The target is a winged helix-turn-helix transcriptional regulator from Eubacteriales.

Target sequence: MNDKTLKALGDPKRFLLLKLMSRRGYCVGALAKSTGLSESAVSQHLKILREADLVYGVKRGYYTHYCVNKDAIRDVISVLNELTSVTREPCNGPFYGCPESEYVRCKSYVPPENRTKEDKEEC

Starting minibinder sequence: SSSGEDETDLVRRYLAFAEENMPDQAAEYRALLERYEEYEVRIAKLEINGGSEAEIQRLEAELERLEAQMAAFEEIFKAAYEAAQ

A model of the two together, with the target as the first chain:
């Protein structure tokens, strides 16, 4: 995963193109006509995705198909999985500096009388 | 790299030669390319709209047939180009 990867994933139209290319290879004309984008807009999105190592071209005679680099996607998935595997203490309200008006409505807040070891592992 | 560019350059030369020397067959090839894109557009729209996987598979079978026809023309164009060298 490179420094361009997260930014490249952050555009809804670019992500739609990525979803299509993950199912099968497509040429620029088909991507453009199916999504309502111009060919120049699709080419610019493909450039961004190629520079992020998320897609690559495959020559098929007189045309090029664009396909997803699934190993690069697996790297992104691995990084994102770390966000859900980090354990942290339950919200104790005053410990984290939140006023009572905020922390009693936080879904991570556990009143002192209800705290267990499981509650310590959830946010 | 230069190797990938050389293959693309040769393929362009084959088509350019065919357009000059075999214009009817080159026109048939271009028509196949247009149909290929039309089928790809139909598949992509079905995938966007959540269409039937069975319909997608039938369209993909049509693409395979078009690919075979296009490959046959590409071999004819290659052979004609090489014979003229």
């Amino acid at each position: 995963m490179n420094d361009k990867t997260l930014k490249a994933l952050g555009d809804p139209k670019r992500f739609l193109l990525l979803k299509l290319m993950s199912r099968r290879g497509y040429c620029v004309g088909a991507l453009a006509k199916s999504t309502g984008l111009s060919e120049s807009a699709v080419s610019q999105h493909l450039k961004i995705l190629r520079e992020a190592d998320l897609v690559y071209g495959v020559k098929r005679g007189y045309y090029t198909h664009y396909c997803v680099n699934k190993d690069a996607i697996r790297d992104v998935i691995s990084v994102l999985n770390e966000l859900t595997s980090v354990t942290r203490e339950p919200c104790n309200g005053p410990f984290y500096g939140c006023p009572e008006s905020e922390y009693v409505r936080c879904k991570s807040y556990v009143p002192p009388e209800n705290r267990t070891k499981e509650d310590k592992e959830e946010c | 790299s230069s190797s990938g560019e050389d293959e693309t350059d040769l393929v362009r030369r084959y088509l350019a030669f065919a357009e000059e020397n075999m214009p009817d067959q080159a026109a048939e090839y271009r028509a196949l390319l247009e149909r290929y894109e039309e089928y790809e557009v139909r598949i992509a729209k079905l995938e966007i709209n959540g269409g039937s996987e069975a319909e997608i598979q039938r369209l993909e079978a049509e693409l395979e047939r078009l690919e075979a026809q296009m490959a046959a023309f590409e071999e004819i164009f290659k052979a004609a180009y090489e014979a003229a060298q």

All structures and changes in binding described here come from computation, not from laboratory measurement.

## E34K and M70L

Problem: The starting design is the first reference, the best design so far. Its E34, on helix 2, has no steady target contact, while M70, on helix 3, rests against target Y63. Is the E34K, M70L variant a stronger binder or a weaker one?

Solution: Neither; it is predicted to bind equivalently, and the reference stays. Binder K34 makes no lasting contact and L70 only grazes target Y63, suggesting that close packing here matters little.

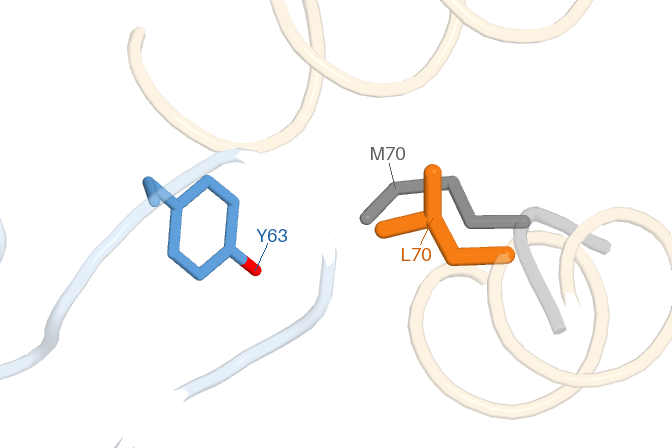
M70L beside target Y63, with the old side chain gray, the new one orange and target residues blue. These views use one predicted model apiece and draw its polar contacts as dashes; only those that persist from model to model count as bonds in the text.

## E37Q and R65E

Problem: Binder E37, on helix 2, lies against target G29, A30 and K33, forming a salt bridge with the lysine. Binder R65, on helix 3, has no steady partner. Do E37Q and R65E reduce binding?

Solution: Yes, predicted binding falls. Binder Q37 merely brushes target C27, and binder E40 loses its hydrogen bond to that residue's backbone. Glutamine probably gives up the charge pairing without supplying packing in return.

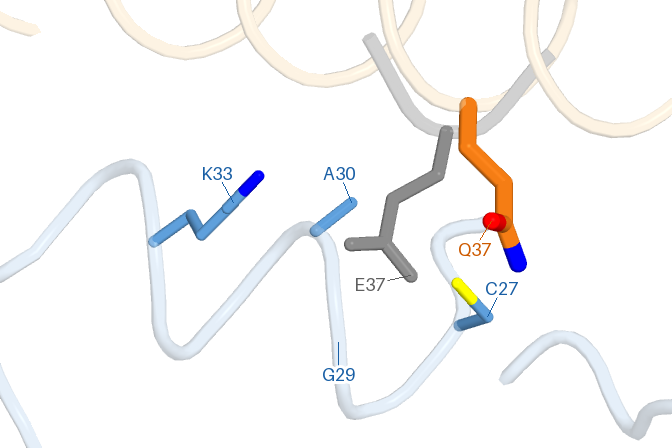
E37Q with target C27, G29, A30 and K33.

## L15F and E19K

Problem: On binder helix 1, L15 touches target Y62 and E19 has no steady contact. Do L15F and E19K affect binding?

Solution: They seem to: predicted binding improves, and this variant becomes the reference. Binder F15 still meets target Y62, binder D6 gains a salt bridge to target K59, and binder V11 reaches target G61, although binder E37 leaves target A30. An aromatic ring may suit the tyrosine better, but either replacement could be responsible.

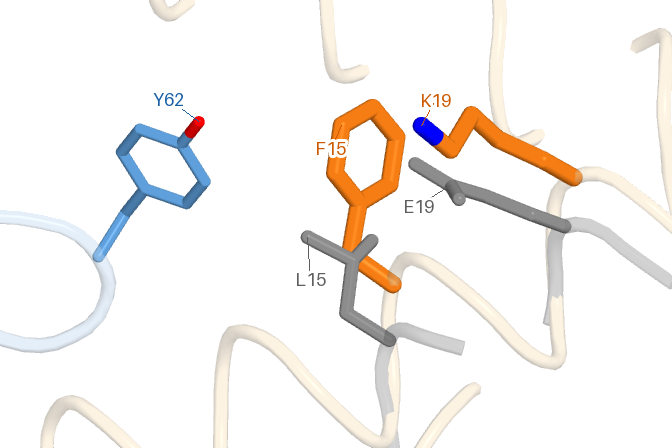
L15F and E19K, with target Y62.

## F15L and E40D

Problem: Binder F15 contacts target Y62. On binder helix 2, E40 forms a salt bridge with target R24, lies against Y26 and A30, and hydrogen-bonds to H65 and the C27 backbone. Could F15L and E40D give a tighter hold?

Solution: No, the modelled hold is looser. Both positions keep their partners, though the bridge from binder D6 to target K59 disappears. The cost could come from removing the ring, shortening the acid, or both.

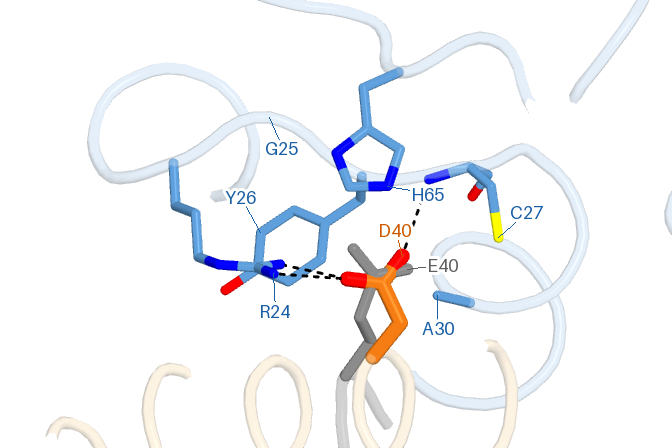
E40D among target R24, G25, Y26, C27, A30 and H65.

## E40K and A44R

Problem: Binder E40 pairs with target R24. One turn along helix 2, A44 nestles against target L20 and Y26. Do E40K and A44R make the association less stable?

Solution: Yes, it is predicted to be far less stable. The variant cannot be placed reliably, so its contacts are unknown. Plausibly, lysine repels target R24 while arginine overfills the alanine's space.

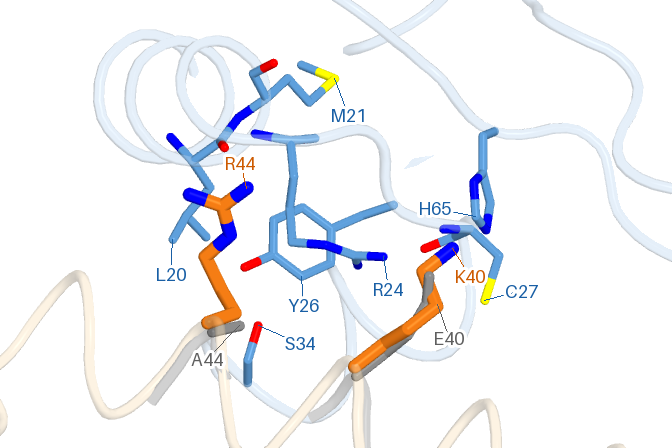
E40K and A44R laid onto the reference's pose, near target L20, R24, Y26 and H65.

## L33R and E40D

Problem: On binder helix 2, L33 sits against target Y62 and Y63, and E40 links target R24, C27 and H65. Is the L33R, E40D variant stronger or weaker than the reference?

Solution: It is predicted to be weaker. Binder R33 keeps both tyrosines, but binder D40 loses target Y26 and H65, and binder F15 leaves target Y62. Aspartate may be too short to serve glutamate's partners equally well, though L33R could contribute.

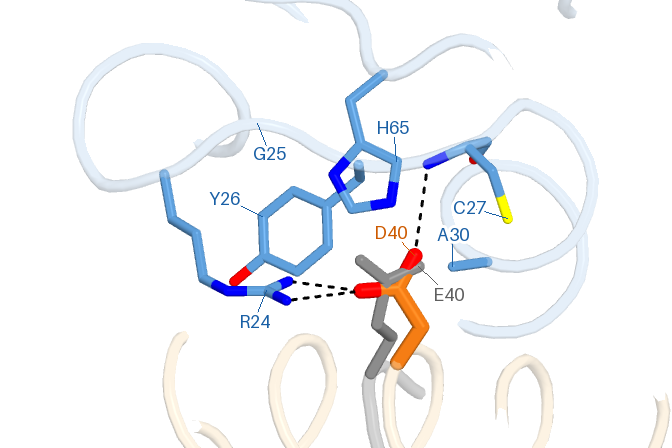
E40D with target R24, Y26, C27, A30 and H65.

## R12M and E74T

Problem: Binder R12, on helix 1, leans on target Y62 and hydrogen-bonds to its backbone. Binder E74, on helix 3, only skims target G61 and Y62. Do R12M and E74T reduce binding?

Solution: Yes, computed binding drops. Binder M12 keeps the packing without the hydrogen bond, T74 has no steady contact, and D6 loses target K59. Methionine's lack of a side-chain donor is one likely cause.

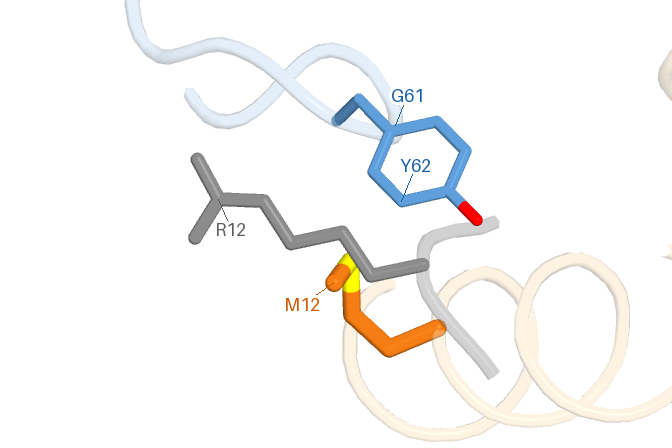
R12M near target G61 and Y62, with the old binder laid onto the new pose.

## E40T and E74H

Problem: Binder E40 makes polar links to target R24, C27 and H65, while binder E74 grazes target G61 and Y62. Do E40T and E74H affect binding?

Solution: They seem to: predicted binding weakens. Binder T40 retains only target Y26, and binder H74 finds no steady partner. Short, neutral threonine probably cannot stand in for the carboxylate.

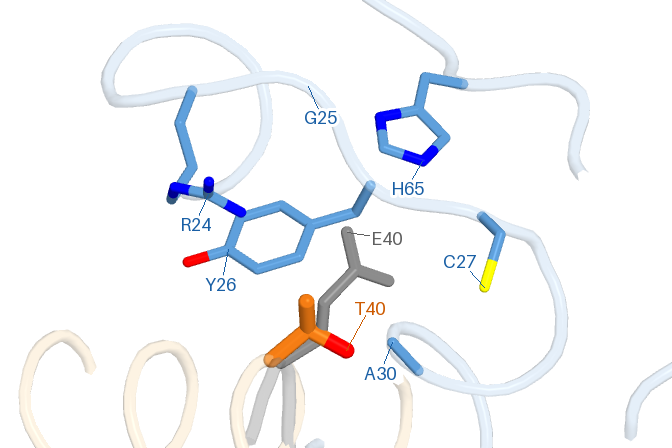
E40T with target R24, Y26, C27, A30 and H65.

## I43E and E74F

Problem: Binder I43, on helix 2, lightly touches target R24 and Y26, much as binder E74 does target G61 and Y62. Could I43E and E74F tighten the hold?

Solution: No, the predicted hold is much looser. Binder E43 remains marginal and F74 makes no lasting contact. Binder D6 loses target K59, and binder R12 its hydrogen bond to target Y62. Disturbed helix 1 contacts may matter, since the replaced positions explain little themselves.

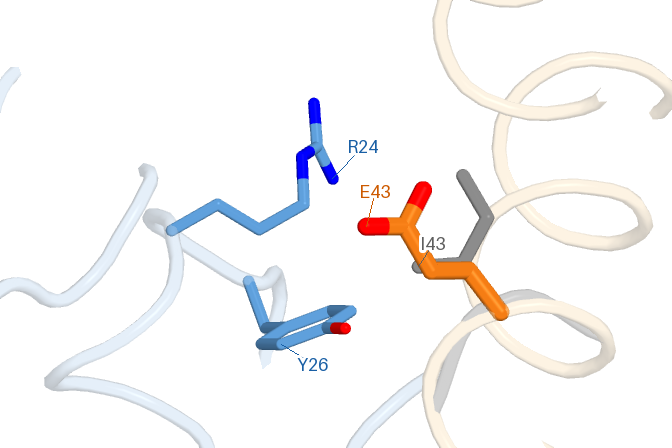
I43E beside target R24 and Y26.

## E40V and E47D

Problem: On binder helix 2, E40 and E47 form salt bridges with target R24 and R23, respectively. Do E40V and E47D destabilize the association?

Solution: Yes, the modelled association is less stable. Binder D47 keeps target R23 and adds links to R24 and Y26. Binder V40 still touches target Y26 and A30 but makes no polar bonds, a loss that likely outweighs those gains.

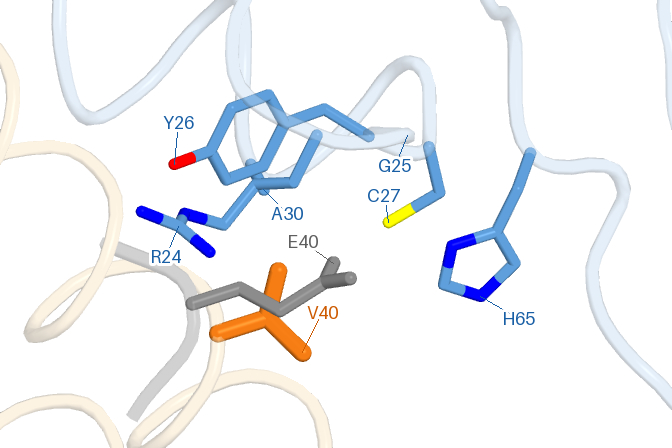
E40V with target R24, Y26, C27, A30 and H65.

## I43R and E74L

Problem: Binder I43 brushes target R24 and Y26, and binder E74 brushes target G61 and Y62. Which better describes the I43R, E74L variant: a stronger binder or a weaker one?

Solution: A far weaker one, by prediction. Binder R43 hydrogen-bonds to target Y26 but brings its positive charge close to target R24. Binder E40 loses its bond to target C27, and binder Y29 leaves target Y62. Repulsion between the arginines may contribute.

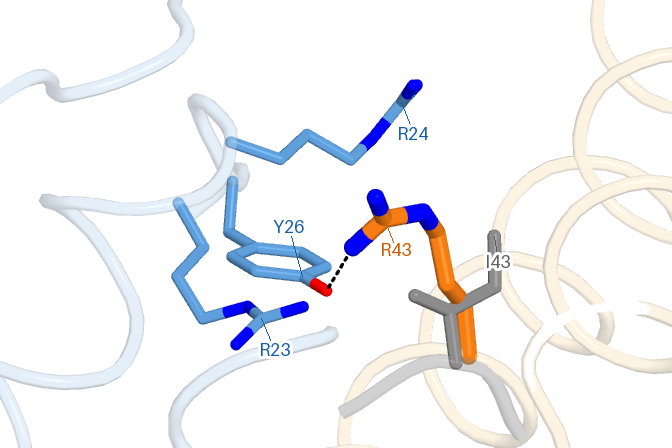
I43R with target R23, R24 and Y26.

## E37M and I43V

Problem: Binder E37 touches target G29 and pairs with K33, while binder I43 skims target R24 and Y26. Do E37M and I43V reduce binding?

Solution: No, predicted binding increases, and both replacements enter the reference. Binder M37 spreads across target C27, G29, A30, K33 and Y63, while binder V43 stays peripheral and A44 leaves target L20. A flexible nonpolar side chain seems to suit this patch better than a salt bridge, although I43V may also help.

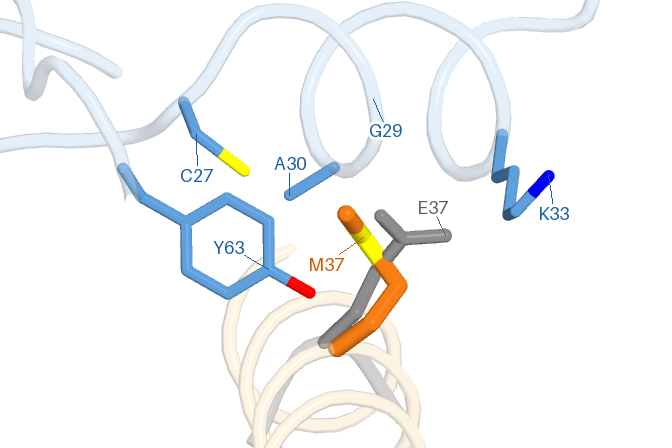
E37M among target C27, G29, A30, K33 and Y63.

## L63V and E74M

Problem: On binder helix 3, L63 just reaches target R24, and E74 just reaches target G61 and Y62. Do L63V and E74M affect binding?

Solution: Apparently so: computed binding weakens. Binder V63 stays marginal and M74 has no steady contact. Binder Y29 and E40 lose packing against target Y62 and Y26, respectively, so the effect may be indirect.

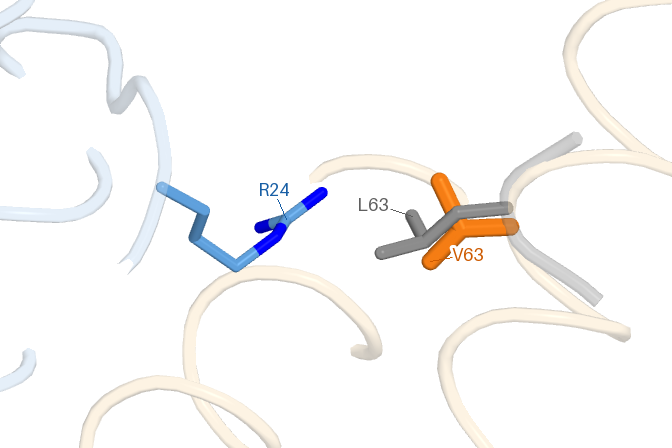
L63V beside target R24.

## R12I and Y29F

Problem: Binder R12 and Y29, the latter on helix 2, both contact target Y62, with the arginine also bonding to its backbone. Could R12I and Y29F give a tighter hold?

Solution: No, a much looser hold is predicted. Binder F29 keeps its packing, but I12 loses contact. Binder V11 also leaves target Y62, and binder T8 loses its hydrogen bond to the target G61 backbone. The arginine may help seat helix 1, though the missing tyrosine hydroxyl could matter too.

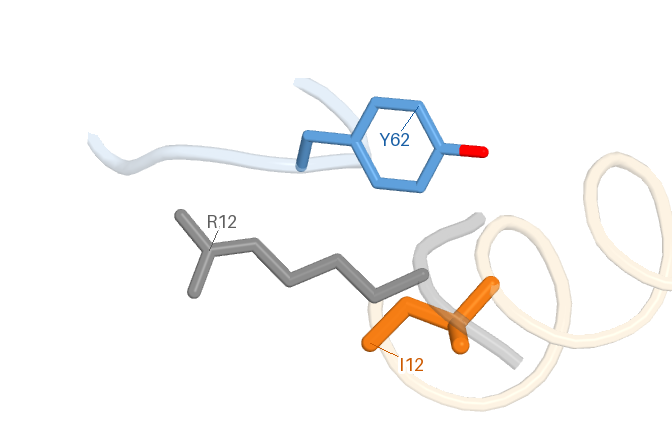
R12I beside target Y62.

## V41D and L63E

Problem: Binder V41, on helix 2, rests on target A30 and K33, and binder L63 grazes target R24. Do V41D and L63E make the association less stable?

Solution: Yes, predicted stability falls sharply. Binder D41 hydrogen-bonds to the target S34 backbone but loses A30, while binder E63 gains a salt bridge to target R24. Stripping water from an acid at the valine's position may cost more than these bonds repay.

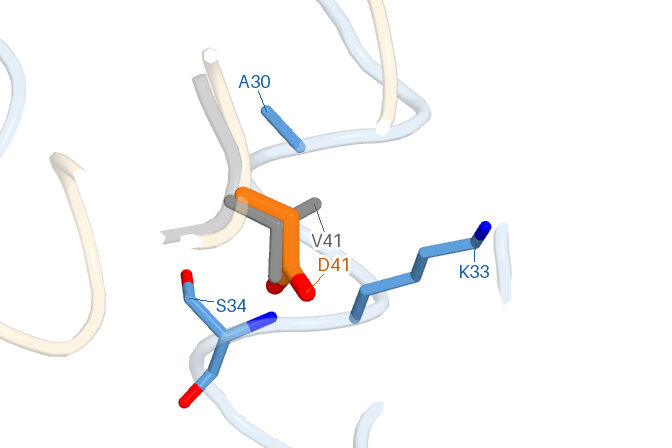
V41D with target A30, K33 and S34.

## T8D and M37Q

Problem: Binder T8, on helix 1, touches target K59 and bonds to the G61 backbone. Binder M37 covers the patch around target G29. Is the T8D, M37Q variant stronger or weaker than the reference?

Solution: It is expected to be far weaker. Binder Q37 retains only target C27, and binder D8 keeps target K59 but loses the backbone bond. Binder D6 and R12 also lose polar links. Reduced nonpolar coverage and a loosened helix 1 probably share the blame.

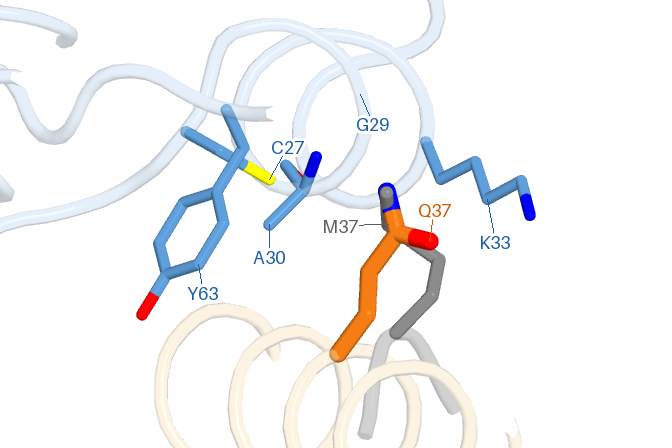
M37Q with target C27, G29, A30, K33 and Y63.

## A44R and E60R

Problem: Binder A44 sits against target Y26, and binder E60, on helix 3, pairs with target R24. Do A44R and E60R reduce binding?

Solution: Yes, predicted binding drops greatly, and no dependable arrangement of the complex emerges. Crowding at binder position 44 and repulsion from target R24 are plausible, but cannot be separated.

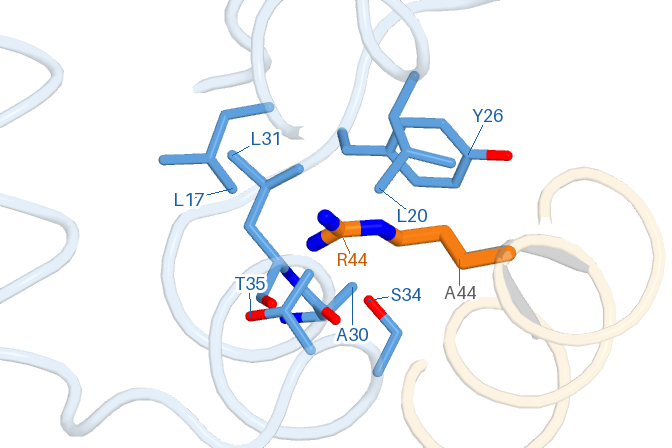
A44R laid onto the reference's pose, near target L20, Y26, A30, L31 and S34.

## E7K and L33I

Problem: Binder E7, on helix 1, touches target R60, and binder L33 contacts target Y62 and Y63. Do E7K and L33I affect binding?

Solution: They don't appear to: predicted binding is similar, and the reference stays. Both positions keep their contacts, although binder E47 loses a hydrogen bond to target Y26 and binder M70 leaves target Y63. Charge at binder position 7 seems to matter little.

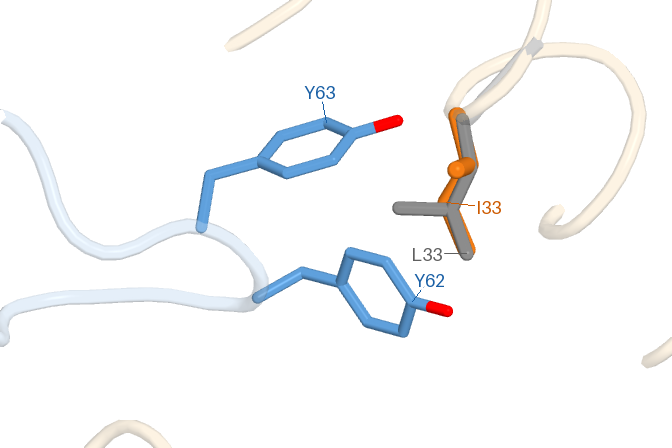
L33I beside target Y62 and Y63.

## What the predictions favor

The best design overall is the E37M, I43V variant, which also carries L15F and E19K. It is predicted to bind far better than the starting design, with a confidently modelled interface.

Final sequence: SSSGEDETDLVRRYFAFAKENMPDQAAEYRALLERYMEYEVRVAKLEINGGSEAEIQRLEAELERLEAQMAAFEEIFKAAYEAAQ

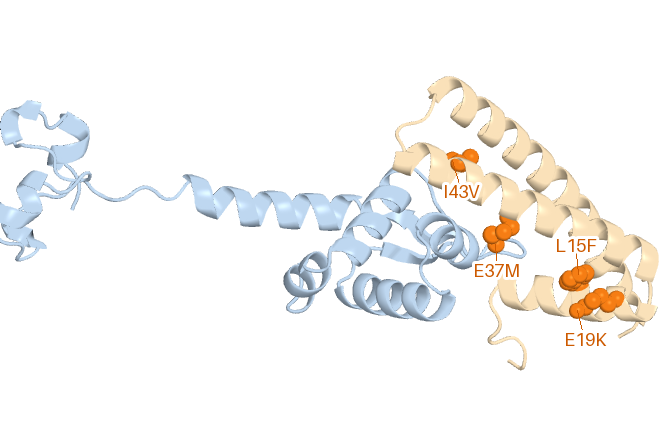
The final complex, with the target pale blue, the binder pale orange and side chains that differ from the start as orange spheres.

Because replacements come in pairs, individual preferences are inferences. On binder helix 2, the predictions favor glutamate at 40 to reach target R24, H65 and the C27 backbone; every variant with a shorter, neutral or positive residue there fares worse. Around it they favor nonpolar side chains: methionine at 37 across the target G29 patch, valine at 41 against target A30, and a small alanine at 44 against target Y26.

Around target Y62 and Y63, they favor binder phenylalanine at 15, leucine or isoleucine at 33, and hydrogen-bond donors, R12 and T8, that reach the target backbone. Binder E74 is worth keeping: every variant replacing it has weaker predicted binding, though its faint contacts do not explain why.

The predictions argue against positive charge near target R24, bulk at binder position 44, and trading nonpolar packing at binder positions 37 and 41 for polar groups.